Target: isopentenyl-diphosphate Delta-isomerase from Chromatiales (possibly one domain of it), sequence MTAIDPAVTGGLYAIDKLQAHLANVRHLAISIFVVSGSSLLIQRRASTKYHSANLWANTVCSHPRWQETPEHCAQRRLQEELGWTVPLKPFGQIDYAAQVGELYENEQVHCFWGRFDESIDTANFNTREVGAVNWLTIPEILQQMDQQPQTFTEWFKIYMTNHHEMISTALQQPG
Starting binder, a 72-residue minibinder, sequence NNEDDEEEEDYKIKKFLELYRFMKRKKKNGTLTKEDIESVKEQMRKIAEEYPGIDLEDMEAIFKEMLKQLSQ

The predicted pose of the binder on its target:
Amino acid sequence: MTAIDPAVTGGLYAIDKLQAHLANVRHLAISIFVVSGSSLLIQRRASTKYHSANLWANTVCSHPRWQETPEHCAQRRLQEELGWTVPLKPFGQIDYAAQVGELYENEQVHCFWGRFDESIDTANFNTREVGAVNWLTIPEILQQMDQQPQTFTEWFKIYMTNHHEMISTALQQPG
Amino acid sequence: NNEDDEEEEDYKIKKFLELYRFMKRKKKNGTLTKEDIESVKEQMRKIAEEYPGIDLEDMEAIFKEMLKQLSQ
């Protein structure tokens, strides 16, 4: 995956995924938000994931490969995880750091949104990556996070606690 | 892309974390030995050889970071 050198503006280098998360190395990430009407597509992570297994997150989260652009990563991972794609548009960046169990996430997150195509069948997601999908509005997500915060990933809670206005604004844009 | 890159990487990470948790538990209990540490390193080497997505330099860097975290 792609790490960020704190000593060099725009400095990027390749790092092992576990090493980065164990040593708290700042790295590139992507986050996707796919909408249909007022509802956001959320995923429950597969039970086999090495962290945050069985927890609900936004549509897709991933890490660019070395020398992969965030845009290319977002399109690639949407297809690999959910089995379909829609046009994706960038809308912002979220920087955060958090400890998740014995691992650290220290991320520059490139955010993308897309409008769902109603002709797409969502039932054929990659079950090695994704355990379930659901559609919830932003208010419903916030309510469930308030009532049962333990069922959501740390990064999704951070997005919605600190950045929900930016996300909501982006998701209301005409397609 | 080899289609197995992301899923095999996650599986390898899971195996390394199981070994890390083993060392953490034994250190907390005061039963962690030099033989245990060397056994974990050798097991990580074998995992890296079985799954070519992690080279030996990466495995050694991860192991060194694990030891650093244990000393805290």
Every structure and every outcome here is computed, not measured: the effects on binding are estimates from models, and no experiment has yet tested them.

Q: The parent is always the best design so far; here it is the starting binder. In helix 1, Tyr20 packs against the target's Leu22 and Glu102, and Lys24 forms a salt bridge with Glu102. In helix 3, Ile62 covers target Leu18 and Gln19. Explain whether the mutant with Tyr20 to Arg, Lys24 to Glu and Ile62 to Pro gains or loses predicted affinity.
A: It loses a great deal of predicted affinity, so the parent stays. Arg20 makes a salt bridge with target Glu102, but Glu24 now sits near that same acid, Pro62 touches only Glu102, and the whole pose shifts. Proline fits poorly inside a helix and like charges repel, so either may contribute.

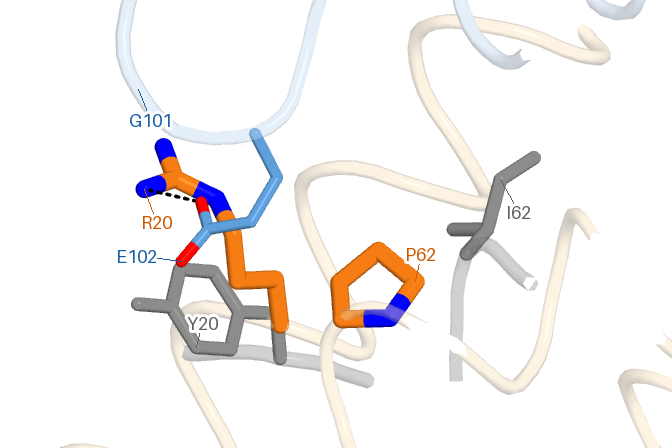
Binder mutations Ile62 to Pro and Tyr20 to Arg near target Gly101 and Glu102, with the old side chains gray, the new ones orange, the target's residues blue, and the old binder laid onto the new pose. Dashes in these pictures mark polar contacts in a single prediction; the text counts only contacts that most of the models share.

Q: Lys24 of the same parent holds target Glu102 by a salt bridge, while Glu65 in helix 3 lies against target Leu22 and Ala23. Would you kindly say whether the mutant with Lys24 to His and Glu65 to Asp is predicted to bind more tightly or more loosely?
A: Far more loosely, by prediction; the parent is kept. Neither His24 nor Asp65 has a steady contact with the target. Asp is shorter than Glu, and His is a weaker positive charge than Lys, which probably explains the lost contacts.

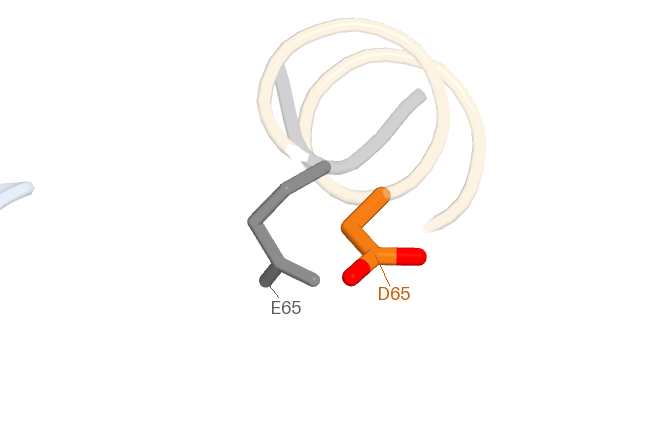
Binder mutation Glu65 to Asp, with the old binder laid onto the new pose and no target residue close enough to be drawn.

Q: Asn1, in the leading loop, hydrogen-bonds to target Arg65 and Glu80. In helix 1, Ile13 packs on target Lys17, Leu18 and Tyr50, and Arg21 pairs with Glu102. Characterise the predicted effect of Asn1 to Glu, Ile13 to Leu and Arg21 to His.
A: Strongly unfavourable in the model, and the parent stands. Leu13 keeps all three of Ile13's contacts, but Glu1 reaches nothing steadily and His21 has a hydrogen bond to target Glu102 in place of the salt bridge. The weakened polar contacts are a likely cost, though the mutations are not separated.

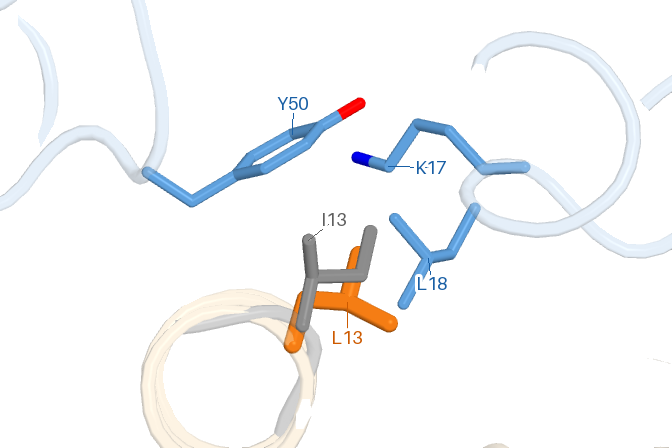
Binder mutation Ile13 to Leu beside target Lys17, Leu18 and Tyr50.

Q: Leu17, in helix 1, nestles against target Leu18, Glu102 and Leu103; Arg21, one turn on, pairs with Glu102. Up, down or flat: predicted binding after Leu17 to Lys and Arg21 to His?
A: Down, and by a wide margin; the parent is retained. The model cannot place this mutant reliably, so its new contacts cannot be read. A charged lysine is probably a poor substitute for leucine beside two target leucines.

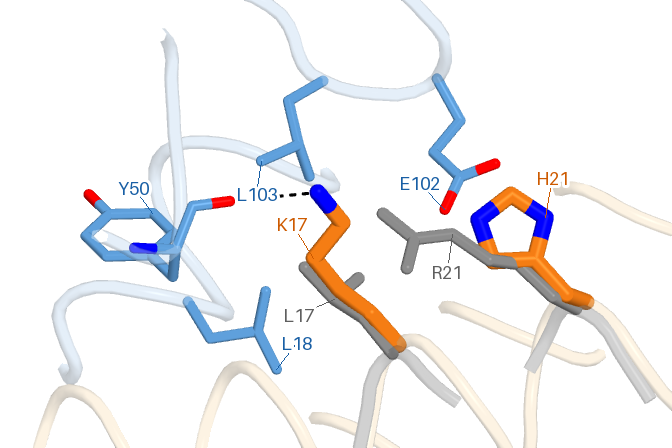
Binder mutations Leu17 to Lys and Arg21 to His near target Leu18, Tyr50, Glu102 and Leu103.

Q: Lys12, in helix 1, has no steady contact with the target. Asp58, in helix 3, lies against target Asp16, acid beside acid. Does the mutant with Lys12 to Arg and Asp58 to Glu lose predicted affinity?
A: No, it gains a large amount, and it becomes the new parent. Arg12 forms a salt bridge with target Asp16, while Glu58 only grazes that residue. Leu17 also trades Glu102 for Tyr50. The new pairing of opposite charges is a plausible source of the gain, but the two mutations were made together.

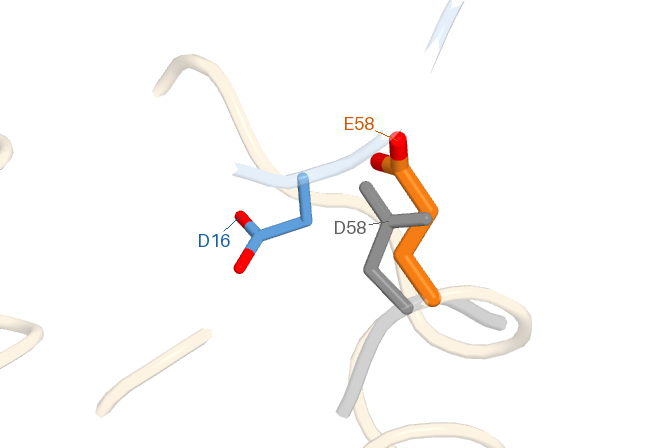
Binder mutation Asp58 to Glu beside target Asp16.

Q: In this new parent, Leu17 packs on target Leu18, Tyr50 and Leu103, Tyr20 on Leu22 and Glu102, and Met66, in helix 3, lightly meets Leu18 and Leu22. Explain whether the mutant with Leu17 to Tyr, Tyr20 to Phe and Met66 to Val gains or loses predicted affinity.
A: It loses heavily, by prediction, and the parent remains. No trustworthy placement emerges, so the contacts offer no explanation. One guess is that the bulkier, more polar Tyr17 fits poorly where leucine sat.

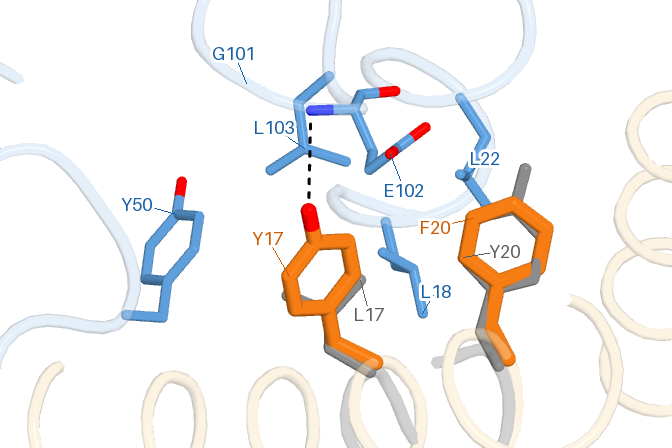
Binder mutations Leu17 to Tyr and Tyr20 to Phe near target Leu18, Leu22, Tyr50, Gly101, Glu102 and Leu103.

Q: Leu17 and Tyr20 still make the contacts just described. Is the mutant with Leu17 to Ile and Tyr20 to Asn predicted to bind more tightly than the parent, or more loosely?
A: Much more loosely, the model says, so the parent is unchanged. Ile17 keeps target Leu18 and Tyr50 but gives up Leu103. Asn20 hydrogen-bonds to Glu102 but no longer covers Leu22, and Lys24 loses its salt bridge. The lost nonpolar contact probably matters, as asparagine is small and polar.

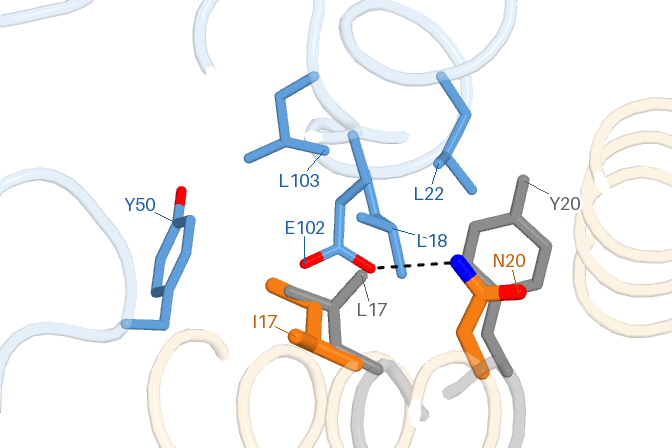
Binder mutations Leu17 to Ile and Tyr20 to Asn near target Leu18, Leu22, Tyr50, Glu102 and Leu103.

Q: Glu9, in helix 1, packs on target Lys17 and sits close to Asp16, a like charge. Tyr20 covers Leu22 and Glu102, and Lys24 pairs with Glu102. Characterise the predicted effect of Glu9 to Arg, Tyr20 to Met and Lys24 to Gln.
A: Unfavourable, and severely so in the model; the parent carries on. Met20 keeps both of tyrosine's contacts. Arg9 still lies on target Lys17, now positive against positive, and uncharged Gln24 merely brushes Glu102. These charge changes are the likelier trouble.

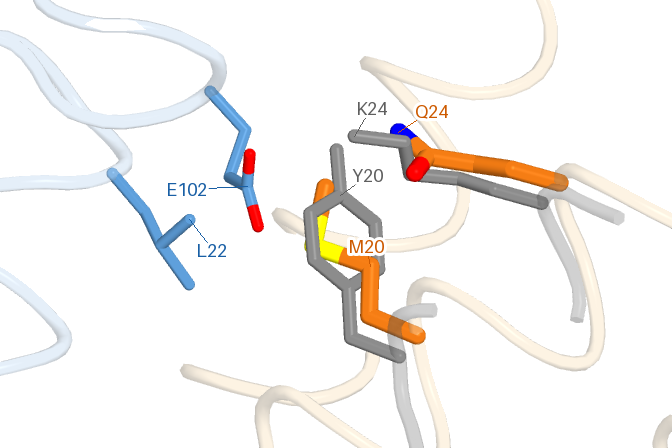
Binder mutations Tyr20 to Met and Lys24 to Gln beside target Leu22 and Glu102.

Q: Glu3, in the leading loop, hydrogen-bonds to target Asn126. In helix 1, Glu7 forms a salt bridge with Arg128 and Lys14 packs on Tyr50. Up, down or flat: predicted binding after Glu3 to Pro, Glu7 to Val and Lys14 to Ala?
A: Up, plainly, and this mutant becomes the parent. Pro3 rests on target Glu80, Val7 packs on Arg128 and Glu129, and Ala14 scarcely meets Tyr50. Asp4 and Glu8 now form salt bridges with Arg128, which may make up for the charge lost at position 7. No single mutation can claim the gain.

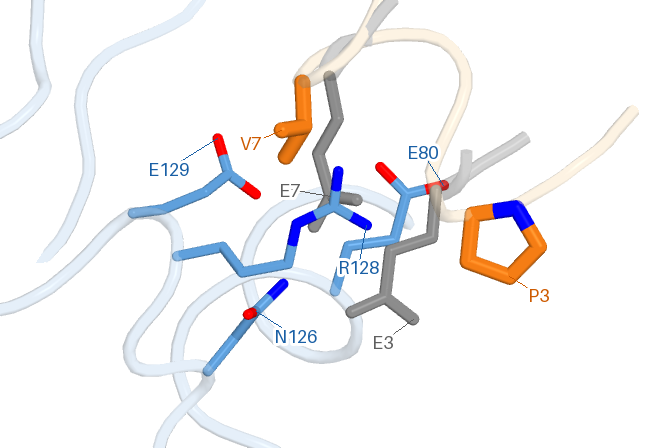
Binder mutations Glu7 to Val and Glu3 to Pro near target Glu80, Asn126, Arg128 and Glu129.

Q: In the latest parent, Asp5 of helix 1 only skims target Arg65, Lys24 pairs with Glu102, and Ile62 packs on Asp16, Leu18 and Gln19. Does the mutant with Asp5 to Tyr, Lys24 to Met and Ile62 to Val lose predicted affinity?
A: No, predicted affinity is about the same, and the parent is kept. Tyr5 packs on target Arg65, Met24 lies against Glu102 without a salt bridge, and Val62 keeps all of isoleucine's contacts. The added contact at Arg65 may offset the lost charge pair.

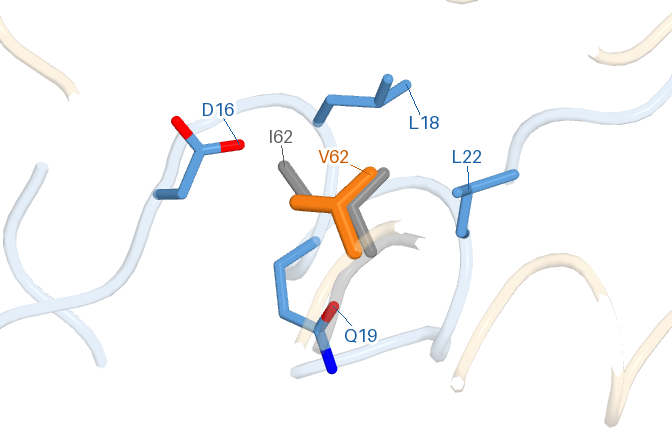
Binder mutation Ile62 to Val near target Asp16, Leu18, Gln19 and Leu22.

Q: Val7 packs on target Arg128 and Glu129, and Arg12 forms a salt bridge with Asp16. Explain whether the mutant with Val7 to Glu and Arg12 to Tyr gains or loses predicted affinity.
A: It loses a large amount in the model, so the parent holds. Glu7 regains a salt bridge with target Arg128, but Asp4 loses its own, and Tyr12 has only a hydrogen bond to Asp16. Replacing a full charge beside that aspartate is a likely cost.

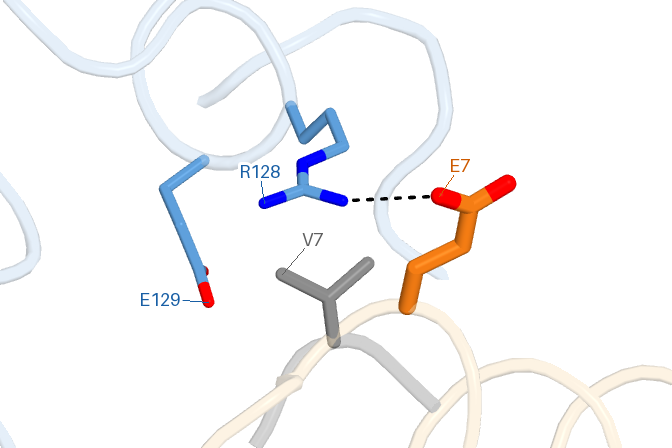
Binder mutation Val7 to Glu beside target Arg128 and Glu129.

Q: Both residues are in helix 3: Ala61 just reaches target Gln19, and Ile62 covers Asp16, Leu18 and Gln19. Would the mutant with Ala61 to Lys and Ile62 to Val be expected to bind more tightly or more loosely?
A: Neither; it is predicted to bind about as well, and the parent stays. Lys61 touches target Gln19 as faintly as alanine did. Val62 still packs on Leu18 and Gln19, though not Asp16. Valine is nearly as greasy as isoleucine, which probably explains the tolerance.

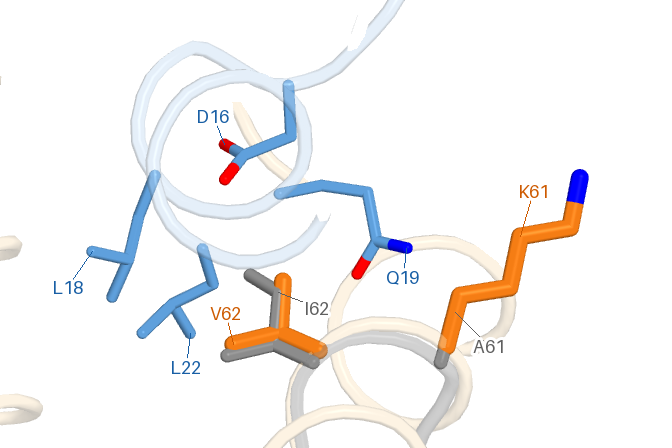
Binder mutations Ile62 to Val and Ala61 to Lys near target Asp16, Leu18, Gln19 and Leu22.

Q: Leu17 packs on target Leu18, Tyr50 and Leu103, and Met66 on Leu22. Characterise the predicted effect of Leu17 to Tyr and Met66 to Glu.
A: Very unfavourable by prediction; the parent is retained. Tyr17 gains a hydrogen bond to the backbone of target Glu102 but leaves Tyr50, while Glu66 lies against Leu22 and Ala23. A charge set against nonpolar residues is one likely cost.

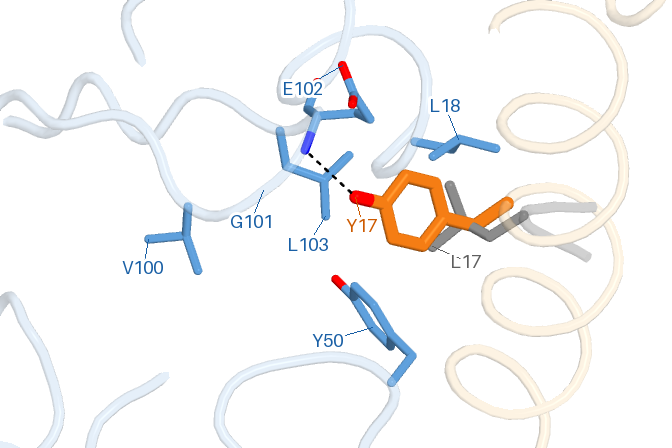
Binder mutation Leu17 to Tyr near target Leu18, Tyr50, Val100, Gly101, Glu102 and Leu103.

Q: Tyr20 packs on target Leu22 and Glu102, Arg21 pairs with Glu102, and Ile62 covers Asp16, Leu18 and Gln19. Up, down or flat: predicted binding after Tyr20 to Lys, Arg21 to Tyr and Ile62 to Leu?
A: Down, clearly, and the parent stands. Lys20 takes up a salt bridge with target Glu102, Tyr21 hardly meets it, and Leu62 keeps Leu18 and Gln19. The charge pair has in effect moved from position 21 to 20, probably at the expense of tyrosine's aromatic packing.

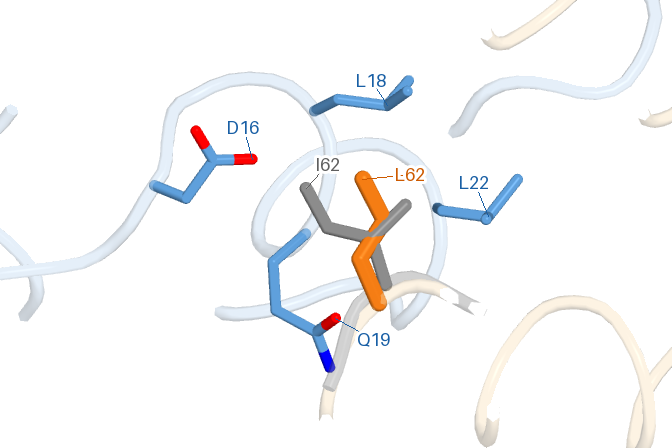
Binder mutation Ile62 to Leu near target Asp16, Leu18, Gln19 and Leu22.

Q: Val7 packs on target Arg128 and Glu129, Ile13 on Lys17, Leu18 and Tyr50, and Gln69, late in helix 3, hydrogen-bonds to the backbone of Leu22. Does the mutant with Val7 to Arg, Ile13 to Val and Gln69 to Trp lose predicted affinity?
A: Yes, a great deal is lost in the model, and the parent remains. Trp69 keeps the hydrogen bond and adds target Tyr104, while Val13 lets go of Lys17. Arg7 crowds Arg128, and Glu8 loses its salt bridge there. Repulsion between the two arginines is a likely cause.

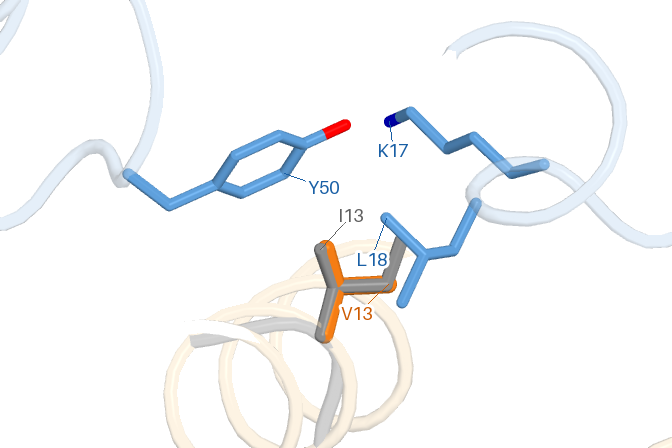
Binder mutation Ile13 to Val beside target Lys17, Leu18 and Tyr50.

Q: Glu6, in helix 1, forms a salt bridge with target Arg76, packs on Arg77 and sits near the like-charged Glu80; Glu8 pairs with Arg128; Ala61 just reaches Gln19. Explain whether the mutant with Glu6 to Asp, Glu8 to Phe and Ala61 to Tyr gains or loses predicted affinity.
A: It plainly loses predicted affinity, and the parent is kept. Asp6 does well, with salt bridges to target Arg65, Arg76 and Arg77, and Tyr61 changes little. Phe8 has no steady contact, so the missing charge pair with Arg128 is the likelier cost.

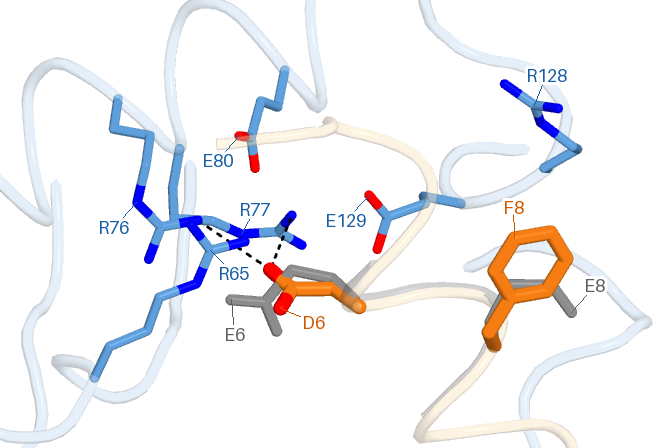
Binder mutations Glu6 to Asp and Glu8 to Phe near target Arg65, Arg76, Arg77, Glu80, Arg128 and Glu129.

Q: Pro3 rests on target Glu80, Tyr11 in helix 1 skims Arg128, and Gly53, in a loop, touches nothing steadily. Is the mutant with Pro3 to Glu, Tyr11 to Glu and Gly53 to Thr predicted to bind more tightly or more loosely?
A: Neither; predicted binding is about equal, and the parent stays. Glu3 barely meets target Glu80 and Thr53 remains idle. Glu11 forms a salt bridge with Arg128 while Glu8 loses its own, so one charge pair seems to replace another.

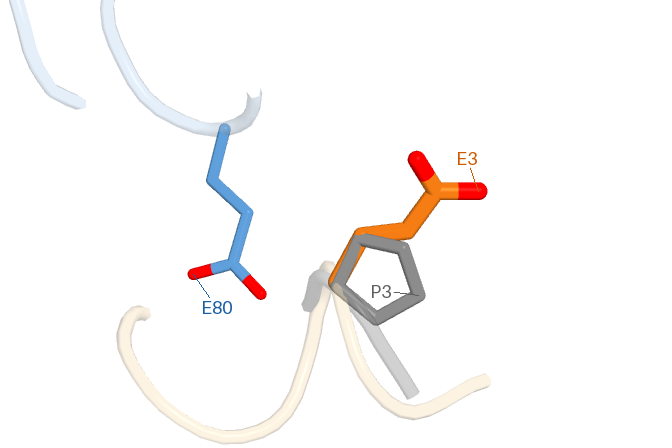
Binder mutation Pro3 to Glu beside target Glu80.

Q: Tyr11 again skims target Arg128, and Ile62 packs on Asp16, Leu18 and Gln19. Characterise the predicted effect of Tyr11 to Glu and Ile62 to Val.
A: Neutral: predicted binding is essentially unaltered, and the parent is not replaced. Glu11 takes over the salt bridge with target Arg128 from Glu8, and Val62 keeps all three contacts, though Met66 no longer packs on Leu22. The exchange of one acid for another again looks even.

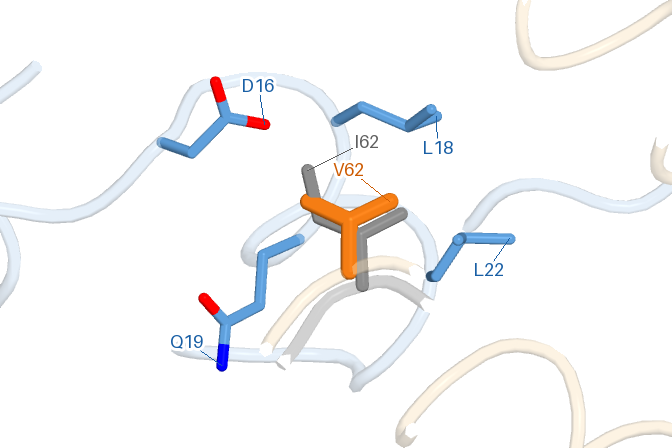
Binder mutation Ile62 to Val near target Asp16, Leu18, Gln19 and Leu22.

The overall best is therefore the mutant carrying Lys12 to Arg, Asp58 to Glu, Glu3 to Pro, Glu7 to Val and Lys14 to Ala, predicted to bind far better than the starting binder: NNPDDEVEEDYRIAKFLELYRFMKRKKKNGTLTKEDIESVKEQMRKIAEEYPGIDLEEMEAIFKEMLKQLSQ

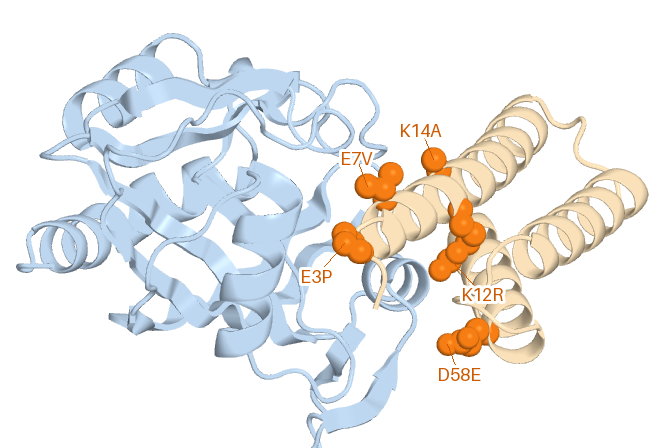
The whole final complex, with the target pale blue, the binder pale orange, and the side chains that differ from the start shown as orange spheres.

Q: What does this target want from a binder?
A: The predictions favor a helix 1 that matches charge at its edges and is nonpolar at its center. Toward its start, acids at positions 4, 6 and 8 suit target Arg76 and Arg128; an acid at 11 can stand in for the one at 8. Position 7 looks best as a small nonpolar residue, and arginine there is best avoided. Arginine at 12 suits target Asp16.

Leucine at 17 and tyrosine at 20 cover target Leu18, Leu103 and Leu22. Every mutant altering either scores worse, though always with other changes present. Ile13 also seems worth keeping, on similarly mixed evidence. Arg21 pairs with target Glu102, and its replacements all appear in weaker mutants. At 24, an acid looks unwise, yet methionine is tolerated in one combination, so the lysine's charge is not strictly required.

In helix 3, position 62 accepts isoleucine or valine, while proline is a risk. Glu65 and Met66 are safest left alone, though neither is tested by itself. Positions 5, 53 and 61 seem more forgiving, at least for the tyrosine, threonine and lysine tried there.